Designing an antibody against a Sphingobacterium phage protein

A histidine on a target helix sits at the centre of this site, approached by both chains of an antibody Fv. The target is a Sphingobacterium phage protein, possibly just one domain of it.

Target sequence: MKKQNSRILDLKEVGFTDLEGNFTAINFDQKDLGNTLFKNAQSIEMDAFAKAIHTDGKAELNEVVEGELISMVQHMYQHRVSQALIETIKKIK

Starting design: VH: EVQLQQSGAELVRPGASVKLSCTASGFTSTKGSLHWVKQRPEQGLEWIGRIILSNGDIRYAPKFQDKATITADTSSNTAYLQLSSLTSEDTAVYYCTRGDFPSGYYLEYWGQGTTLTVSS VL: DIQMTQTTSSLSASLGDRVTISCRASQDIYNVLNWYQQKPDGTVKLLIYYAKRLQSGVPSRFSGSGSGTDYSLTISNLEQEDIATYFCQQEFDPPFTFGGGTKLEIK

Backbone model:
């Protein structure tokens, strides 16, 4: 049976890469983000995701969580920050 | 009661500027975003832009980049849409909309709309 | 920019009918899609968010479906108060564009 790879969003991997290729991680408040996601959670999957972000700064993605997360961050962060997060989500496969 | 109250109808001449307002009451947080939407007569809705209420970050749709200026005054819970160099294409109803983030960040709340008529 | 297309601009149905309103995105929007109702007096109301989630206070005869680029709003058991124009909107990538709307009339 072919095993599906886990898709993990790790906040430490979200950041900006300059024109010279230097990566700078965004310093997220993982507890604030986790609490915000938890208060807005509309699914068991988002509950679990929010708790993992709060505690570990990383969590497993799925299609339910991706859409909700993408919409929510558009209302939370500056465009550059939300885009960095969305681009990271897109790369996780 | 949560509501968005918009300023009254405007009749203005081409080439002028106008500043529309949207006053929030009953909201529990300054987090989230407030959006402006245009609707020309018998046409669909066009997204103009939004402001992140906690930090003032603004994003515009490209077609409105040189037309619209979005501002907010958190002390009065009021957001503004300024439209410059008015033409007949700016004749429309303008809506403000927002959620009550973090408990409701989707565009749940809509103002009543402000009718702008640009006429010579 | 992501284009949102509602190919049916108007639609007429009888009380008690089931109708489906379609919305297509020019690219995958990852279910970040909302449905709005605009009454004839101009009042706008959020019905559905995240493609399928029913907003609080919205009757259960409204439902959303779809994924990827193809989404639908279904209204079952049509009532007189459902006379309105229905819009979809994507919030995946700004500008957060709307569909052209579908005007529903009851005959």

Numbering runs sequentially along each chain. The histidine is target His75, and the starting design is our first running best. Every structure and binding verdict here is computed, not measured.

1. Problem: How does light-chain Arg53Gly + Phe96Val stack up against the running best on predicted binding? Solution: Far behind it, with no reliable pose. Arg53 in CDR-L2 forms a salt bridge with target Glu68 and hydrogen-bonds to the Gln42 backbone, while Phe96 rests against target Gln74. Glycine offers no charge and valine less reach, so either could be responsible.

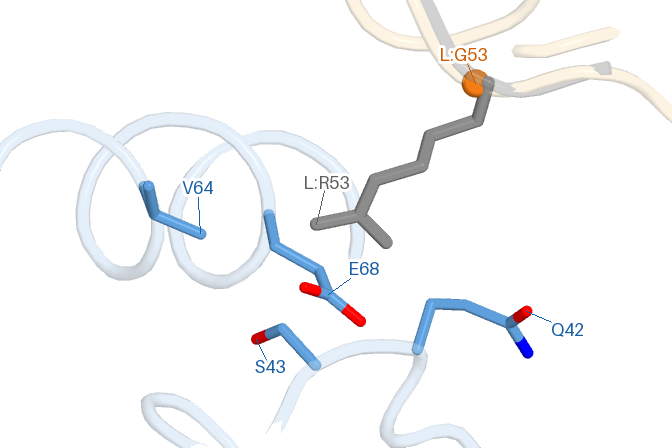
Light-chain Arg53Gly, overlaid on the earlier pose, near target Gln42 and Glu68, with old side chains gray, new ones orange and target residues blue. Throughout, dashed lines are the polar contacts of just the one model drawn; only those that persist from model to model count as bonds in the text.

2. Problem: True or false: heavy-chain Ser33Gln is expected to outperform the running best. Solution: False, it is predicted to underperform badly. Ser33 in CDR-H1 hydrogen-bonds to target His75. Glutamine can also make hydrogen bonds, yet this lone replacement leaves no dependable pose, probably because it is too long for the space.

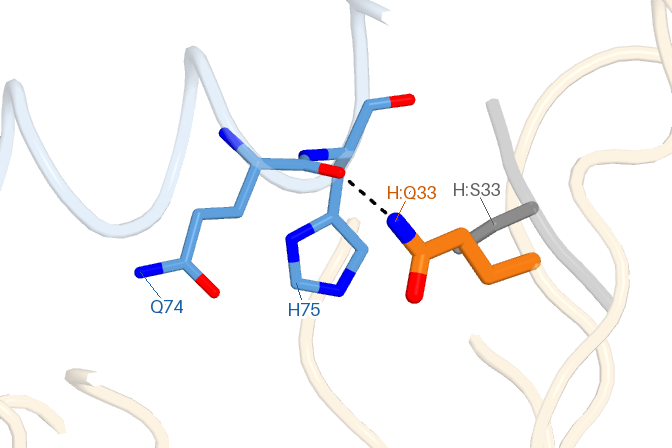
Heavy-chain Ser33Gln beside target Gln74 and His75.

3. Problem: True or false: heavy-chain Ile52Thr + light-chain Pro94Asn strengthens predicted binding. Solution: False; it gets much weaker, and the pose is uncertain. Ile52 lies against target His75, and Pro94 against target His79. Polar replacements plausibly make poorer cover for those rings, though their effects cannot be separated.

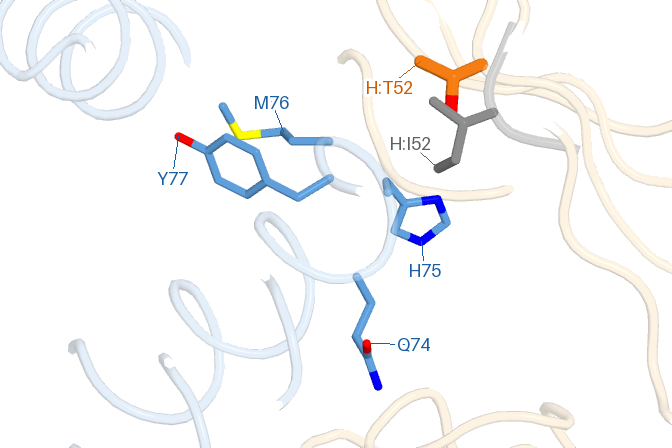
Heavy-chain Ile52Thr near target His75 and Met76.

4. Problem: Where does light-chain Val32Asn + Tyr50Thr stand against the running best? Solution: Far behind in predicted binding, without a trustworthy pose. Val32 covers target Gly67, Ile70 and Ser71, and Tyr50 covers Gly67 and Glu68. Glycine leaves the helix surface open to close packing, which these polar replacements may supply poorly.

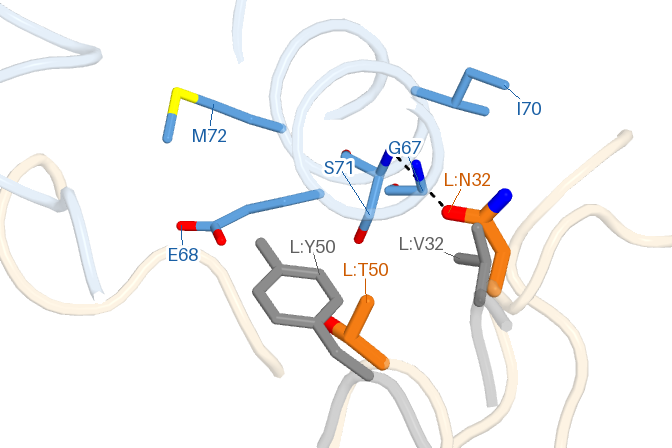
Light-chain Val32Asn + Tyr50Thr along target Gly67, Glu68, Ile70 and Ser71.

5. Problem: True or false: heavy-chain Ser33Gly + light-chain Phe96Leu would beat the running best. Solution: False, it is predicted to fall far short, and no convincing pose emerges. Glycine removes the hydroxyl that bonds to target His75, and leucine removes the ring against target Gln74. Either loss could matter.

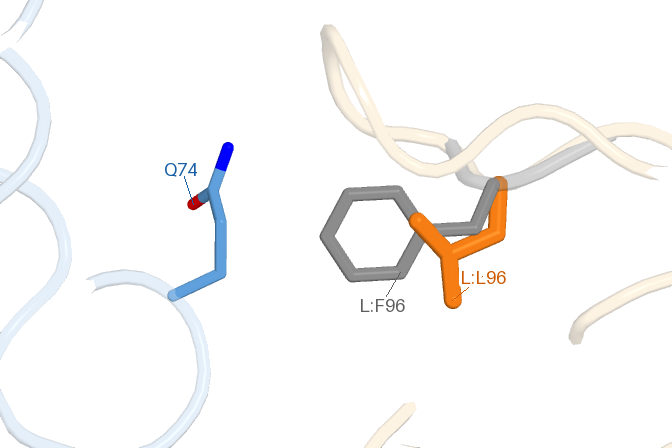
Light-chain Phe96Leu, overlaid on the earlier pose, beside target Gln74.

6. Problem: True or false: heavy-chain Ser103Lys + light-chain Asp93Glu tightens modelled binding. Solution: True, it improves, and this mutant becomes the running best. Position 103 only grazes target Asn40, and position 93 target Gln74, before and after. Elsewhere, light-chain Tyr30 gains contact with target Glu66, while heavy-chain Lys31 loses its salt bridge to target Asp32. The contacts do not clearly explain the gain.

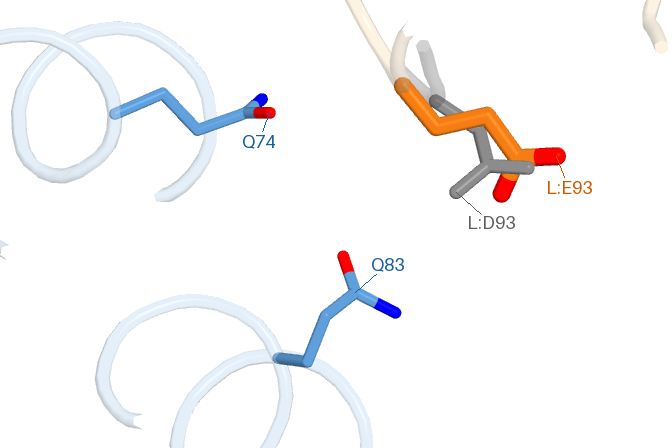
Light-chain Asp93Glu near target Gln74 and Gln83.

7. Problem: How does heavy-chain Ile52Val + Gly99Val compare with the running best? Solution: Behind it in predicted binding. Val52 still touches target His75 and Met76, and Val99 adds contact with His75. More contact need not mean a better fit: the shorter residue 52 may pack less snugly, or Val99 may strain CDR-H3.

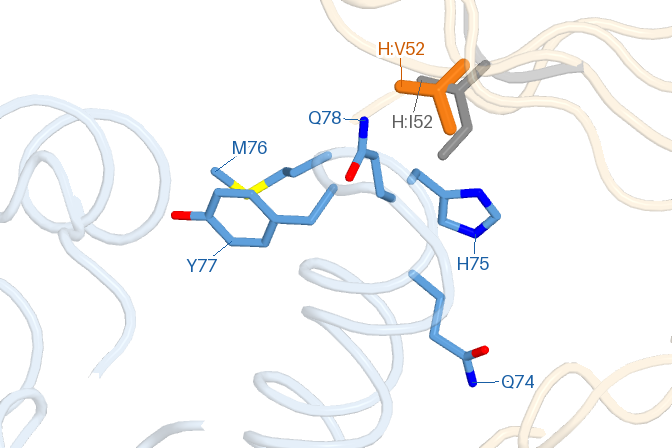
Heavy-chain Ile52Val beside target His75 and Met76.

8. Problem: True or false: light-chain Tyr49Leu + Glu93Lys would outperform the running best. Solution: False, it is expected to underperform. Framework Tyr49 hydrogen-bonds to Gln42 in a target loop, whereas leucine makes no lasting contact. Position 93 still only brushes target Gln74. The missing hydroxyl is a likely cause, although the charge reversal may contribute.

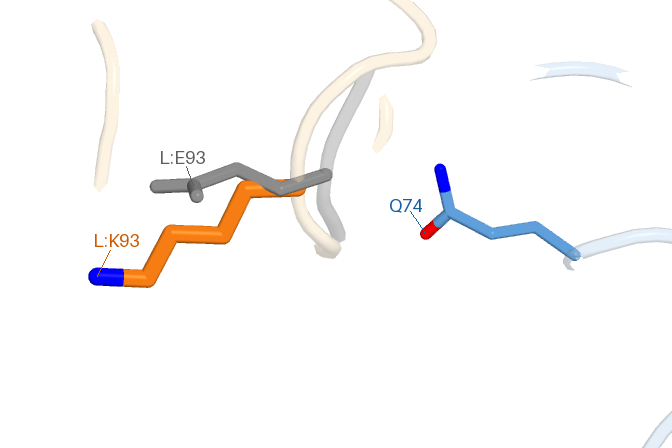
Light-chain Glu93Lys near target Gln74.

9. Problem: True or false: heavy-chain Pro102Gly strengthens predicted binding. Solution: True, it improves, and the replacement is carried forward. Pro102 in CDR-H3 now only skims target Lys39 and Asn40, whereas Gly102 makes a backbone hydrogen bond to Asn40. Neighbouring Phe101 also gains contact with Asn40, though Tyr105 loses contacts. Glycine's flexibility probably lets the loop settle better.

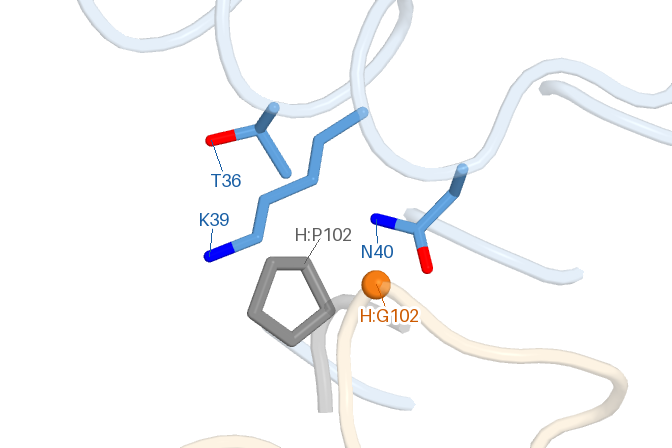
Heavy-chain Pro102Gly near target Thr36, Lys39 and Asn40.

10. Problem: How does heavy-chain Lys31Leu + Ser33Gln stack up against the running best? Solution: Far behind it in the prediction, with no credible pose. Lys31 has only marginal contact with target Asp32 and Met76, while Ser33 bonds to and rests against target His75. Ser33Gln alone is severely harmful in mutant 2, making it the likelier cause.

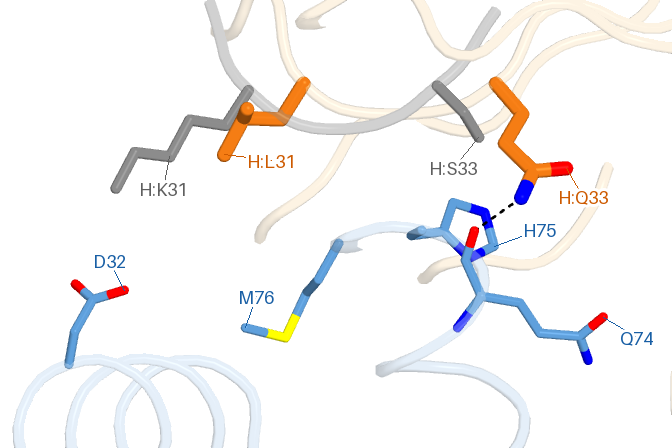
Heavy-chain Lys31Leu + Ser33Gln near target Asp32, His75 and Met76.

11. Problem: True or false: light-chain Tyr50Lys + Phe92Val would bind better than the running best. Solution: False, it is predicted to bind far worse. Lys50 gains a salt bridge to target Glu68 and a hydrogen bond to Gln42, but gives up tyrosine's packing against Gly67 and Ser71. Val92 keeps the backbone bond to target Gln74 but loses Ile70, Ile86 and Lys90. The new polar contacts apparently cannot repay these losses.

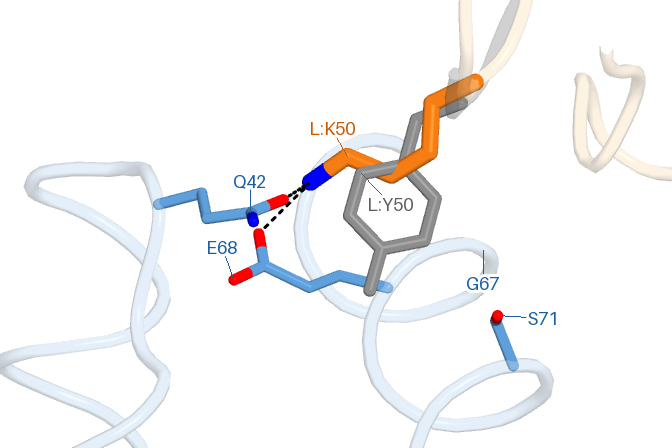
Light-chain Tyr50Lys among target Gln42, Gly67, Glu68 and Ser71.

12. Problem: True or false: light-chain Val32Ile + Tyr49Ala improves computed binding. Solution: False; it gets much weaker. Ile32 retains valine's contacts with target Gly67, Ile70 and Ser71, but Ala49 lets go of target Gln42. With mutant 8, this suggests that Tyr49 matters, though crowding by isoleucine remains possible.

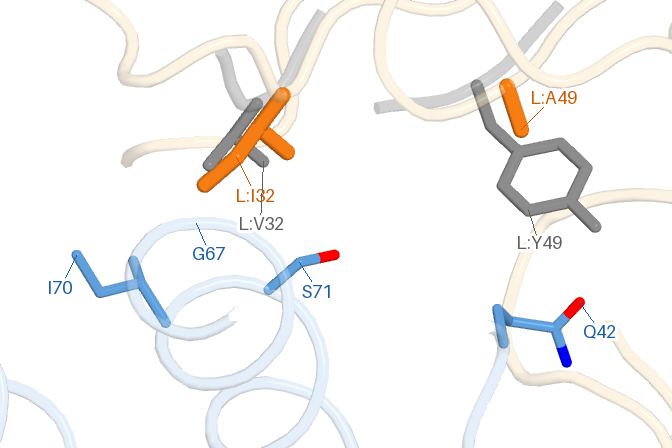
Light-chain Val32Ile + Tyr49Ala near target Gln42, Gly67, Ile70 and Ser71.

13. Problem: Where does heavy-chain Leu107Ile + light-chain Phe92Asp stand against the running best? Solution: Far behind in predicted binding, and the pose is unreliable. Leu107 meets target His75, where different branching could spoil the fit. Aspartate at 92 would put a charge beside hydrophobic target Ile70 and Ile86, which may also be costly.

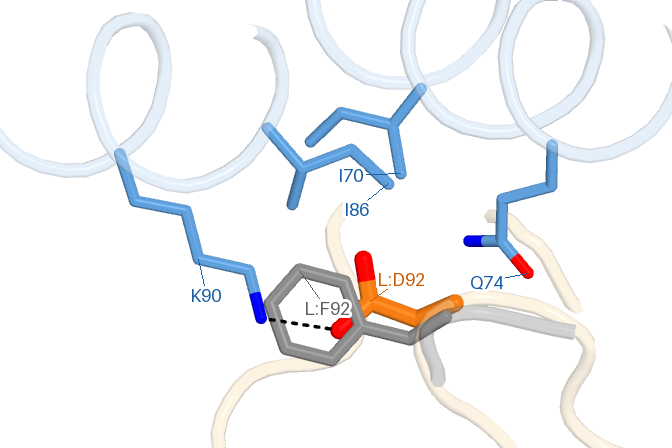
Light-chain Phe92Asp near target Ile70, Gln74, Ile86 and Lys90.

14. Problem: True or false: heavy-chain Tyr106Gln + light-chain Phe96Ser would outperform the running best. Solution: False, it is predicted to underperform. Tyr106 spans target Asn40, Ser71, Met72 and His75, and Phe96 meets target Gln74. Neither replacement holds a steady contact, so lost aromatic packing is a reasonable explanation.

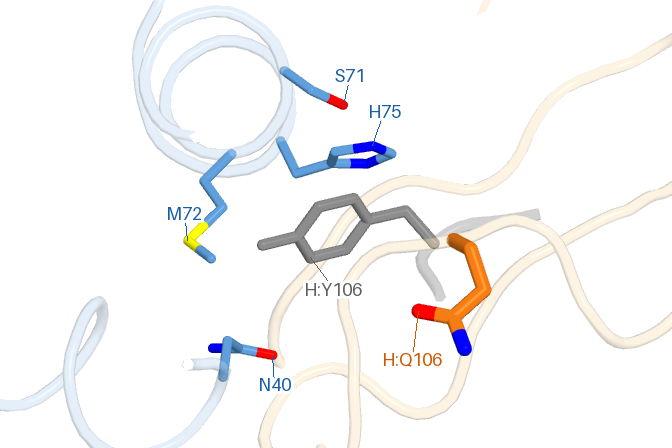
Heavy-chain Tyr106Gln near target Asn40, Ser71, Met72 and His75.

15. Problem: True or false: heavy-chain Ser54Asn + light-chain Phe92Val strengthens predicted binding. Solution: True, it improves, giving a new running best. Asn54, like serine, hardly reaches target Met76. Val92 again sheds phenylalanine's packing but keeps the backbone bond to target Gln74, while heavy-chain Phe101 gains target Met72. The contacts leave the gain largely unexplained. Still, valine is tolerated here, which points toward Tyr50Lys as the trouble in mutant 11.

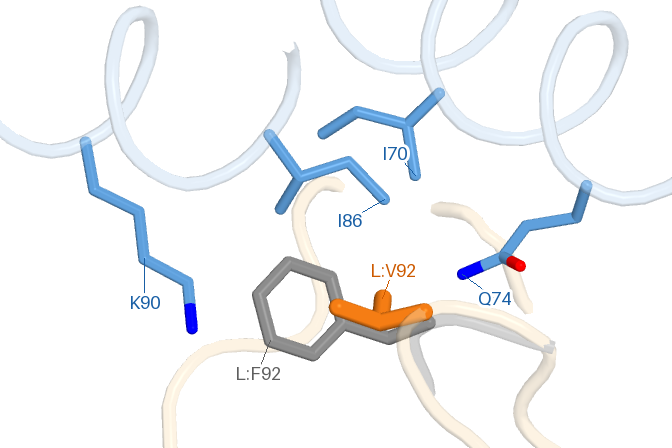
Light-chain Phe92Val near target Ile70, Gln74, Ile86 and Lys90.

Mutant 15 is the overall best, with a confidently modelled interface and far better predicted binding than the start. It carries heavy-chain Ser54Asn + Pro102Gly + Ser103Lys and light-chain Phe92Val + Asp93Glu.

Final design: VH: EVQLQQSGAELVRPGASVKLSCTASGFTSTKGSLHWVKQRPEQGLEWIGRIILNNGDIRYAPKFQDKATITADTSSNTAYLQLSSLTSEDTAVYYCTRGDFGKGYYLEYWGQGTTLTVSS VL: DIQMTQTTSSLSASLGDRVTISCRASQDIYNVLNWYQQKPDGTVKLLIYYAKRLQSGVPSRFSGSGSGTDYSLTISNLEQEDIATYFCQQEVEPPFTFGGGTKLEIK

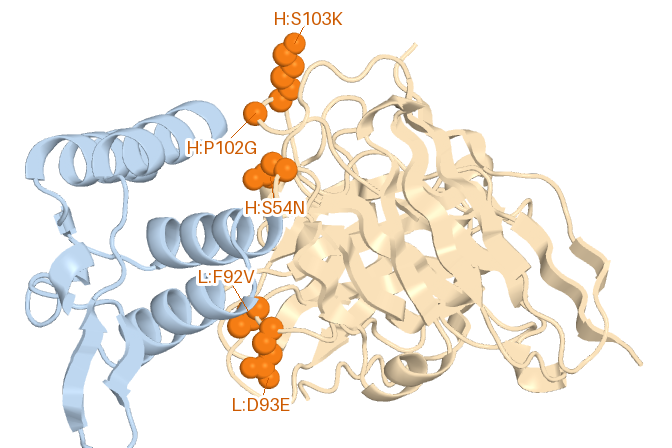
The final complex, with the target pale blue, the binder pale orange and side chains that differ from the start as orange spheres.

What does this target want? Around target His75, the predictions favor small, hydrogen-bonding heavy-chain Ser33, hydrophobic Ile52 and Leu107, and aromatic Phe101 and Tyr106, with light-chain Glu91 as another polar partner. Toward target Asn40, they favor flexible heavy-chain Gly102.

On the light chain, they favor Val32 and Tyr50 against the helix at target Gly67, Tyr49 and Arg53 bonding to target Gln42, and Phe96 and Pro94 against target Gln74 and His79, respectively. Position 92 bonds through its backbone and accepts hydrophobic valine.

The predictions disfavor glutamine at heavy-chain 33, charge at light-chain 50 or 92, and polar substitutes for the packing residues. Only Ser33Gln and Pro102Gly are tested alone, so the other preferences remain inferences from paired replacements and modelled contacts.